# Reading a nanobody interface on a Rhizobium NIPSNAP protein

The target is a NIPSNAP family protein from Rhizobium, possibly just one domain of it. Its site spans a helical surface and a neighbouring strand, with a mix of aromatic and charged side chains.

Target sequence: MITCHLRYIIDAYKIAEFEDYARRWIPIVNRMGGTHHGYFLPSEGASNVAVALFSFPSFTAYEAYRNRMAADAECQATLELEAKNRSIISYERSFMRPVLG

Starting nanobody: QVQLQESGGGLVQAGGSLRLSCAASAALSGFVLVGWYRQAPGKERAAAAAASGSGDTDAADSVKGRFTISRDNAKNTVYLQMNSLKPEDTAVYYCAADGSRRLGGRYWGQGTQVTVSS

Backbone model:
């Protein structure tokens, strides 16, 4: 089991656009063999930092997800919408070993 | 920008071995995940093996125990050791890498043909 951690620097004036992006992405990960643990948006603290966490059984399962994204119409539409909105300024991707219970 | 170049493909008899190489034009330390994919004729491209930046590796069930991915950060090269090859391993093999920040996104090599004859 591996967990993909995404730390986003977002445009604080475009949090609604980022939330829409996040709501679209959660079911995509879940139907592509992953388990999405959610997006975590600013509440108290830095107004422009968000985090997403999702897990796959293995790195090769994660790679299969990345490959399926390229041919999936919903993924491409979501990425195109974000490219237009530009709610994400930058991001960092990393992998973690989960302890979930 | 970042370029990945595969080599080491070719024709091999069943039961044989091949070692694929993937040379990166940027330091491997900038990638959080590197992997090998393969695409057999008429099939979707599928992940075969992957390695994290920390050195953790895994392989798809269909090749587990036969294929081993490794990375050499000093040479900026990712390897796929393929043993006990079967005709169903015939495919174009692609190297892929994911960046963390400045190298964010996914990079693909051009592919190298592996043909396993019975």
């Amino acid at each position: 089991m591996i967990t993909c951690h995404l730390r986003y620097i977002i445009d604080a004036y475009k949090i609604a656009e980022f939330e829409d992006y996040a709501r679209r992405w959660i079911p995509i990960v879940n139907r592509m063999g992953g388990t999405h643990h959610g997006y975590f948006l600013p509440s108290e603290g830095a107004s422009n930092v968000a985090v997403a966490l999702f897990s796959f059984p293995s790195f090769t399962a994660y790679e299969a997800y990345r490959n399926r994204m390229a041919a999936d119409a919903e993924c491409q539409a979501t990425l195109e919408l974000e490219a237009k909105n530009r709610s994400i300024i930058s991001y960092e991707r990393s992998f973690m070993r989960p302890v979930l219970g | 920008q970042v370029q990945l170049q595969e080599s080491g493909g070719g024709l091999v008899q069943a039961g044989g071995s091949l070692r694929l190489s993937c040379a990166a034009s940027a330091a491997l330390s900038g990638f959080v995940l590197v992997g090998w994919y393969r695409q057999a004729p008429g099939k979707e491209r599928a992940a075969a093996a992957a390695a994290s930046g920390s050195g953790d590796t895994d392989a798809a069930d269909s090749v587990k125990g036969r294929f081993t991915i490794s990375r050499d950060n000093a040479k900026n090269t990712v390897y796929l050791q393929m043993n006990s090859l079967k005709p169903e391993d015939t495919a174009v093999y692609y190297c892929a890498a994911d960046g963390s920040r400045r190298l964010g996104g996914r990079y693909w090599g051009q592919g190298t043909q592996v043909t396993v004859s019975s």

All structures and binding outcomes here are computed estimates, and none has been measured. Numbering runs sequentially along each chain, with no antibody scheme. In each round, a script makes swaps in the best design so far, and the result is compared with that design. CDR1, CDR2 and CDR3 are the nanobody's binding loops.

## Around the target's Glu63

Q: What do p.Leu33Ala in CDR1 and p.Gly104Asn in CDR3 do?

A: The pair underperforms badly in silico and is dropped. Binder Leu33 lies against target Phe59, Tyr62, Glu63 and Phe95, while Gly104 only grazes target Tyr91. The variant has no reliable pose. Alanine probably leaves a largely aromatic patch underfilled, though the swaps cannot be separated.

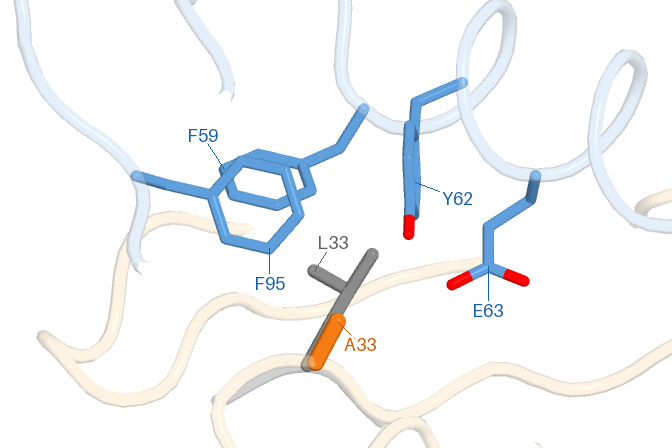
The p.Leu33Ala swap beside target Phe59, Tyr62, Glu63 and Phe95, with the old side chain gray, the new one orange and target residues blue. Each close-up shows one of several predicted models, with close polar atoms joined by dashes; the discussion ignores those that don't recur across predictions.

Q: How about p.Gly35Thr in CDR1 with p.Asp98Arg in CDR3?

A: They are predicted to stabilize the complex, and both carry forward. Binder Thr35 rests on target Glu63, where glycine made no steady contact. Binder Asp98 paired with target Arg66 but sat near the like-charged Glu63. Arg98 reverses this, forming a salt bridge with Glu63 and packing against target Tyr62 and Arg66. Engaging Glu63 may outweigh the new repulsion from target Arg66 and Arg93.

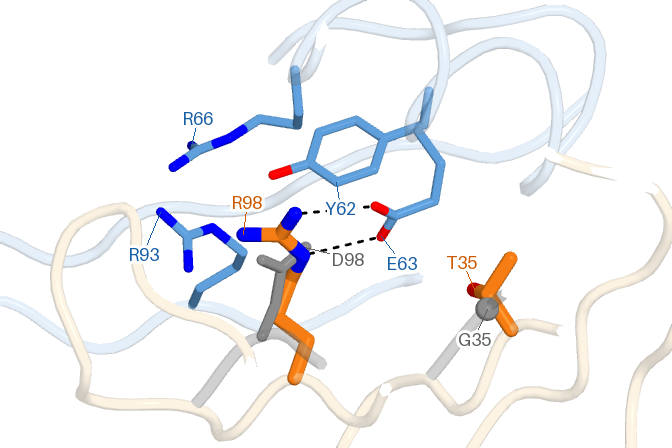
The p.Asp98Arg and p.Gly35Thr swaps with target Tyr62, Glu63, Arg66 and Arg93.

## CDR2 and the target's helical surface

Q: What follows from p.Ser52Ala, p.Thr57Ser, p.Gly104Val and p.Arg106Pro?

A: This set outperforms in silico and becomes the best design so far. In CDR2, Ala52 touches target Phe59 as serine did, and Ser57 just brushes it. In CDR3, neither Val104 nor Pro106 makes steady contact, so Arg106's bonds to target Glu63 and Asn67 are gone. Binder Thr35 gains a hydrogen bond to Glu63 and Leu33 regains lost contact with target Tyr62, which may compensate.

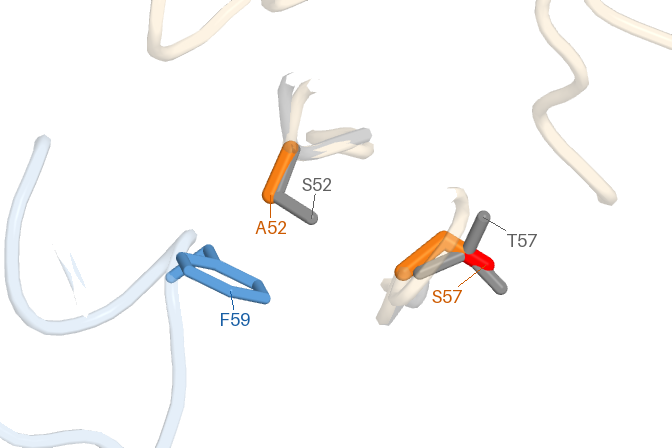
The p.Ser52Ala and p.Thr57Ser swaps near target Phe59.

Q: How does CDR2 respond to p.Ala52Pro and p.Ala59Pro?

A: The prolines are predicted to destabilize the complex severely and are discarded. Binder Ala52 sat on target Phe59, and binder Ala59 skimmed target Thr60. No dependable pose emerges afterward. Proline restricts the backbone and lacks an amide hydrogen, so it may distort this stretch.

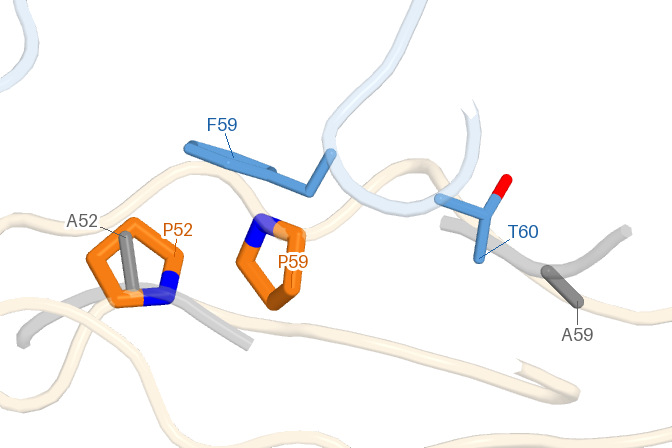
The p.Ala52Pro and p.Ala59Pro swaps with target Phe59 and Thr60.

Q: What happens with p.Thr35Gly, p.Ala52Ser, p.Arg98Glu and p.Pro106Leu?

A: The variant underperforms in silico and is set aside. Binder Glu98 forms salt bridges with target Arg66 and Arg93 and a hydrogen bond to Tyr62. Ser52 stays on target Phe59, and Leu106 reaches target Arg66. However, target Glu63 loses its salt bridge and its hydrogen bonds from binder Thr35 and Tyr37, which plausibly costs more than the new contacts return.

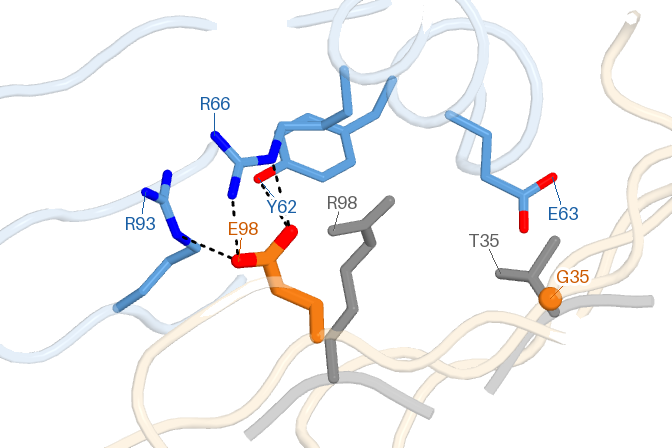
The p.Arg98Glu and p.Thr35Gly swaps among target Tyr62, Glu63, Arg66 and Arg93.

## CDR3 and the target's strand

Q: What comes of p.Val32Ala, p.Ala59Met, p.Ser100Thr and p.Arg101His?

A: Together they underperform by a wide margin in silico, and none is kept. The contacts hardly explain it. Binder Ala32 still meets target Phe95, Thr100 keeps the backbone hydrogen bond to target Arg93, and binder positions 59 and 101 remain peripheral.

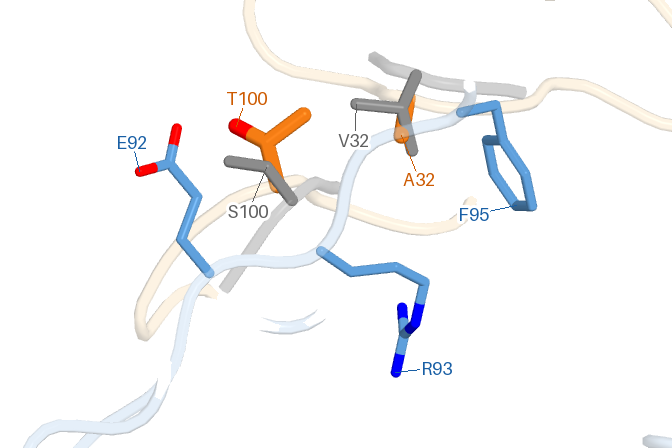
The p.Ser100Thr and p.Val32Ala swaps beside target Glu92, Arg93 and Phe95.

Q: And p.Gly53Arg, p.Ser54Gly, p.Gly99Asp and p.Leu103Met?

A: These are predicted to stabilize the complex, and all join the best design so far. Binder positions 53 and 54 have no steady contact before or after, and position 99 still only grazes target Arg93. Leu103 made no steady contact either, but Met103 nestles against target Ile88 and Tyr91, with backbone hydrogen bonds to target Arg66 and Tyr91. A flexible, nonpolar side chain suits that patch and is the likeliest contributor, though it is not tested alone.

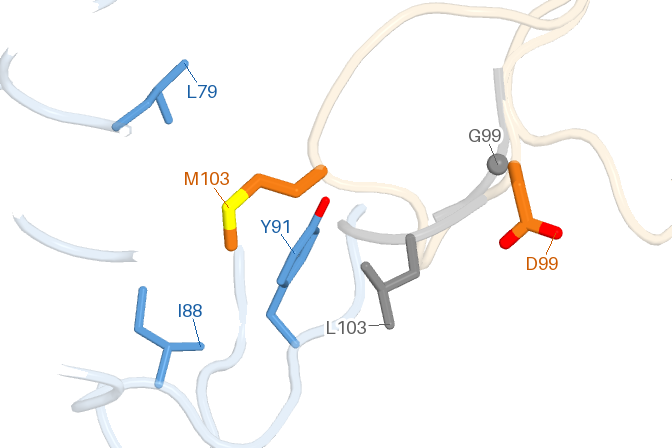
The p.Leu103Met and p.Gly99Asp swaps with target Leu79, Ile88 and Tyr91, the old binder laid onto the new pose.

Q: How do p.Ser100Tyr and p.Arg101Phe fare?

A: A large predicted destabilization rules the pair out. Binder Tyr100 leans on target Arg93 but loses serine's backbone hydrogen bond to it. Phe101 gives up arginine's contact with target Glu92, and binder Met103 leaves target Ile88. The bulkier loop may sit poorly along the strand.

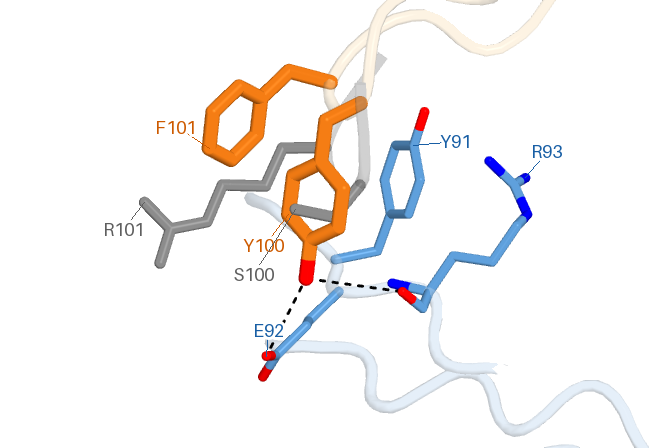
The p.Ser100Tyr and p.Arg101Phe swaps near target Tyr91, Glu92 and Arg93.

## Between the target's helix and strand

Q: What is the effect of p.Leu33Lys with p.Arg98Asp?

A: The design underperforms drastically in silico and is dropped. With no trustworthy pose, the explanation rests on the old contacts. Binder Lys33 would bring a charge to target Phe59, Tyr62 and Phe95, while Asp98 would replace the salt bridge to target Glu63 with a like charge.

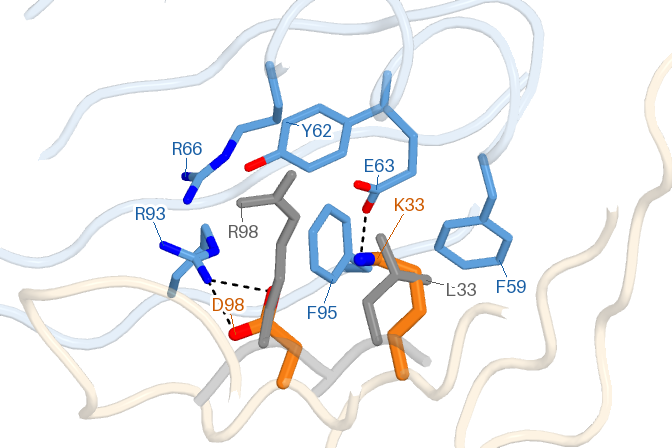
The p.Leu33Lys and p.Arg98Asp swaps with target Phe59, Tyr62, Glu63, Arg66, Arg93 and Phe95.

Q: What about p.Ala52Thr, p.Ser57Thr, p.Arg98Glu and p.Arg101Glu?

A: They are predicted to destabilize the complex greatly and go no further. Both threonines preserve the earlier contacts with target Phe59. Binder Glu98 pairs with target Arg66 and Arg93 but now carries the same charge as nearby Glu63, and Glu101 comes away from target Glu92. Repulsion from these two target glutamates is a plausible cause.

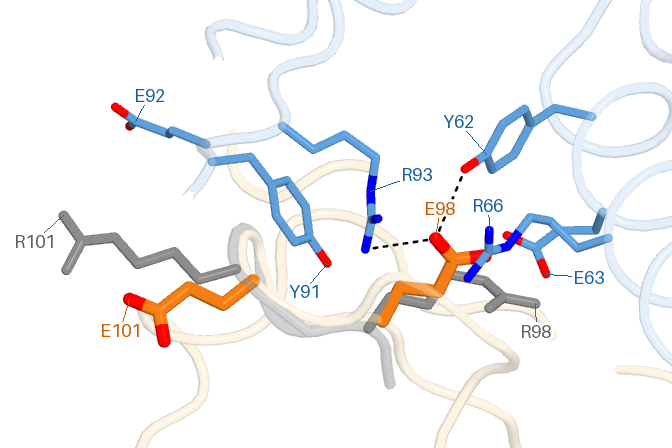
The p.Arg98Glu and p.Arg101Glu swaps among target Tyr62, Glu63, Arg66, Tyr91, Glu92 and Arg93.

Q: Where do p.Ala59Gln, p.Arg98Tyr, p.Asp99Trp and p.Met103Ile lead?

A: The variant underperforms heavily in silico and is discarded. It yields no credible pose. Binder Ala59 and Asp99 were marginal contacts, but Arg98 paired with target Glu63 and Met103 covered target Ile88 and Tyr91. Tyrosine cannot supply that salt bridge, and adjacent large rings may crowd CDR3.

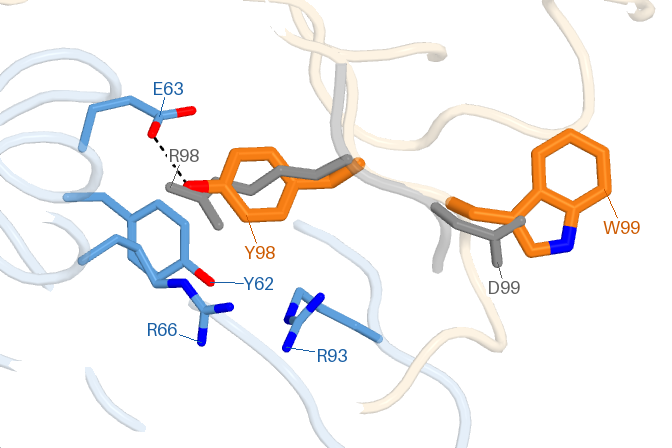
The p.Arg98Tyr and p.Asp99Trp swaps with target Tyr62, Glu63, Arg66 and Arg93.

Q: What results from p.Thr35Gly, p.Arg98Asp, p.Met103Ile and p.Val104Phe?

A: The complex is predicted to be destabilized, so the best design so far stands. Binder Asp98 pairs with target Arg66 and Arg93, and Phe104 finds target Leu79. Ile103 keeps target Tyr91 but misses Ile88. As in round 5, target Glu63 loses its bonds to binder positions 35, 37 and 98, which again suggests that they matter.

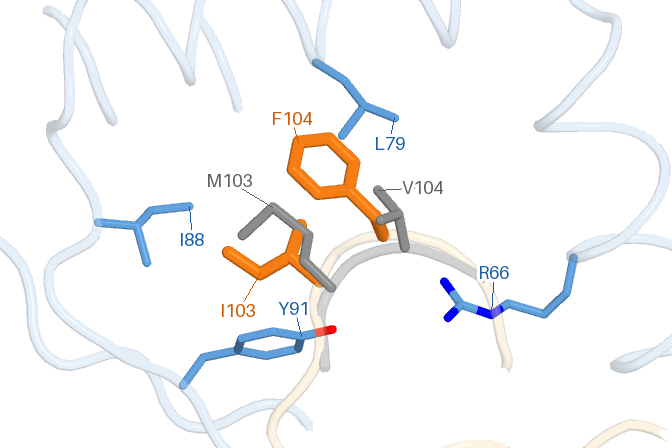
The p.Met103Ile and p.Val104Phe swaps beside target Arg66, Leu79, Ile88 and Tyr91.

## The edges of the site and its aromatic patch

Q: What do p.Asp56Tyr and p.Asp58Glu do in CDR2?

A: In silico they underperform sharply, and neither is kept. Binder Tyr56 stays on target Phe59 and adds target Ile2. Glu58 still bonds to the backbone of target Phe59 and Thr60 but loses the hydrogen bond to Thr60's side chain. Binder framework residues Tyr37 and Arg45 also lose hydrogen bonds, to target Glu63 and Asn67 respectively, so the larger side chains may shift the nanobody.

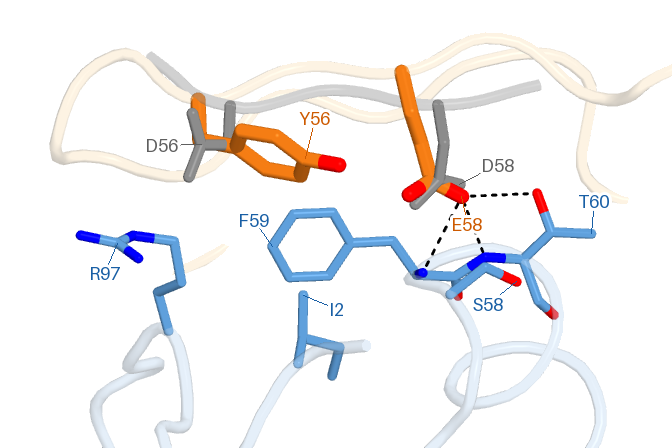
The p.Asp58Glu and p.Asp56Tyr swaps with target Ile2, Ser58, Phe59, Thr60 and Arg97.

Q: How do p.Asp99Glu and p.Arg101Ile compare?

A: Predicted stability is essentially unchanged, and the swaps are not adopted. Binder Glu99 grazes target Arg93 as aspartate did, and Ile101 takes over arginine's packing against target Glu92. Position 101 apparently can do without a positive charge.

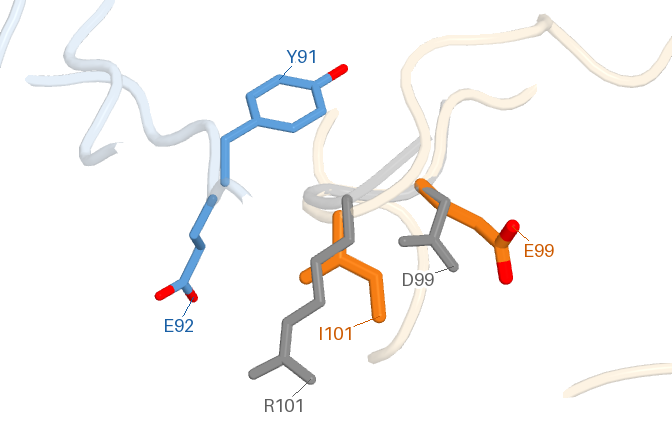
The p.Arg101Ile and p.Asp99Glu swaps near target Tyr91 and Glu92.

Q: What happens with p.Val32Thr, p.Leu33Thr, p.Ser57Gly and p.Ser100Thr?

A: The set is predicted to destabilize the complex strongly and is dropped. No convincing pose shows what becomes of binder Ser57's light touch on target Phe59 or Ser100's bond to target Arg93. Binder Val32 and Leu33 both covered target Phe95, and polar threonines are probably a poor match for that ring.

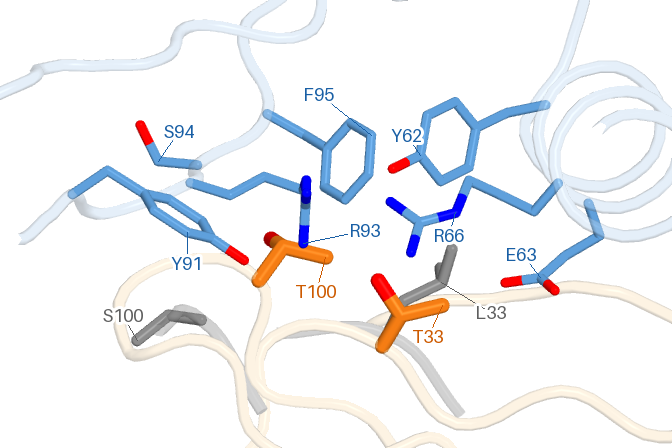
The p.Ser100Thr and p.Leu33Thr swaps with target Tyr62, Glu63, Arg66, Tyr91, Arg93, Ser94 and Phe95, the variant laid onto the earlier design's pose.

Q: And p.Leu33Phe with p.Arg101Lys?

A: This pair underperforms greatly in silico and is set aside. Binder Phe33 touches the same target residues as leucine, but Lys101 leaves target Glu92. Binder Ser100 also loses its backbone bond to target Arg93, and Met103 loses target Ile88. The larger ring may push CDR3 out of place, although lysine could share the blame.

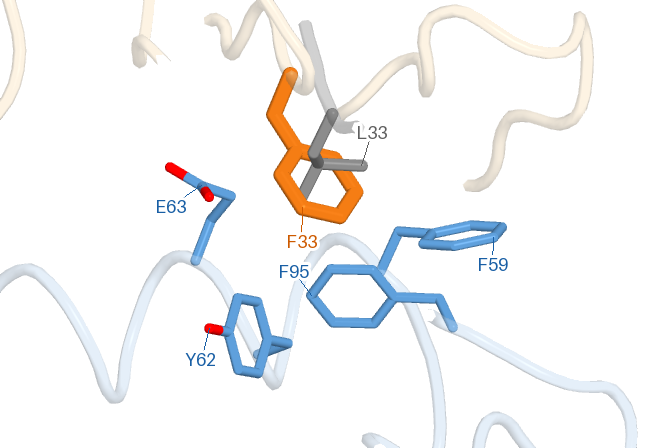
The p.Leu33Phe swap against target Phe59, Tyr62, Glu63 and Phe95.

Q: How do p.Ser100Gln and p.Arg101Phe fare?

A: They outperform the best design so far in silico, and both are kept. Binder Gln100 retains the backbone bond to target Arg93 and adds packing and a hydrogen bond to target Glu92, which Phe101 also touches. Binder Asp99 gains a backbone bond to Arg93, while Arg102 and Met103 lose theirs to target Tyr91. Round 8 differs only in having tyrosine at 100, so glutamine is clearly the preferred of the two beside Phe101, perhaps because its flexible amide can reach Glu92.

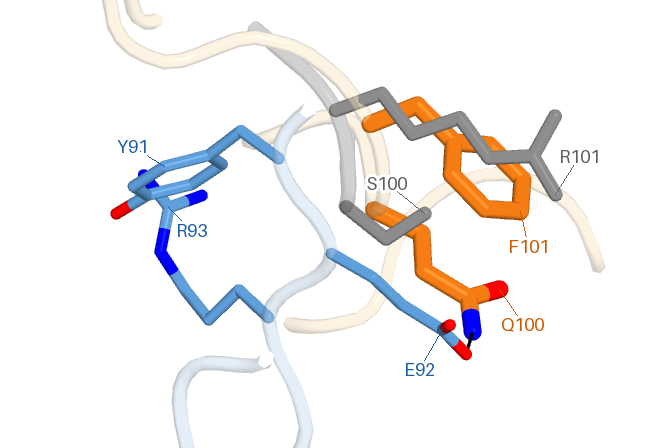
The p.Ser100Gln and p.Arg101Phe swaps near target Tyr91, Glu92 and Arg93.

## What this target wants

The best design overall combines the swaps from rounds 2, 3, 7 and 17. It far outperforms the start in silico and has a confidently predicted interface.

Final nanobody: QVQLQESGGGLVQAGGSLRLSCAASAALSGFVLVTWYRQAPGKERAAAAAAARGGDSDAADSVKGRFTISRDNAKNTVYLQMNSLKPEDTAVYYCAARDQFRMVGPYWGQGTQVTVSS

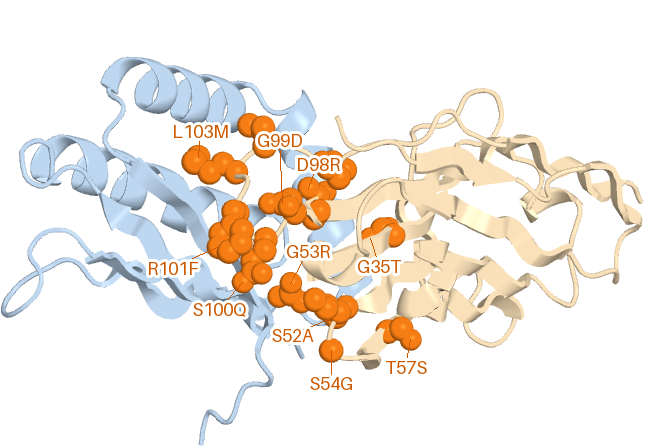
The whole final complex, with the target pale blue, the binder pale orange and side chains that differ from the start as orange spheres.

Swaps always come in groups, so these preferences are inferences. The predictions favor a medium-sized, nonpolar leucine at binder position 33 against target Phe59, Tyr62 and Phe95, with Val32 alongside. They favor surrounding target Glu63 with hydrogen bonds from binder Thr35 and Tyr37 and a salt bridge from Arg98. In CDR2, they favor keeping Ala52 and Asp56 on target Phe59, and the short Asp58 bonded to target Thr60.

Along the strand, the predictions favor backbone bonding to target Arg93, a hydrogen-bonding glutamine at binder position 100, and a side chain at 101 that packs against target Glu92, charged or not. Binder Met103 supplies nonpolar cover for target Ile88 and Tyr91.

The modelled outcomes argue against smaller, polar or bulkier replacements for binder Leu33, a return to glycine at 35 or an acid at 98, and tyrosine at 100. They also discourage paired prolines at binder positions 52 and 59, and enlarging 56 and 58 together.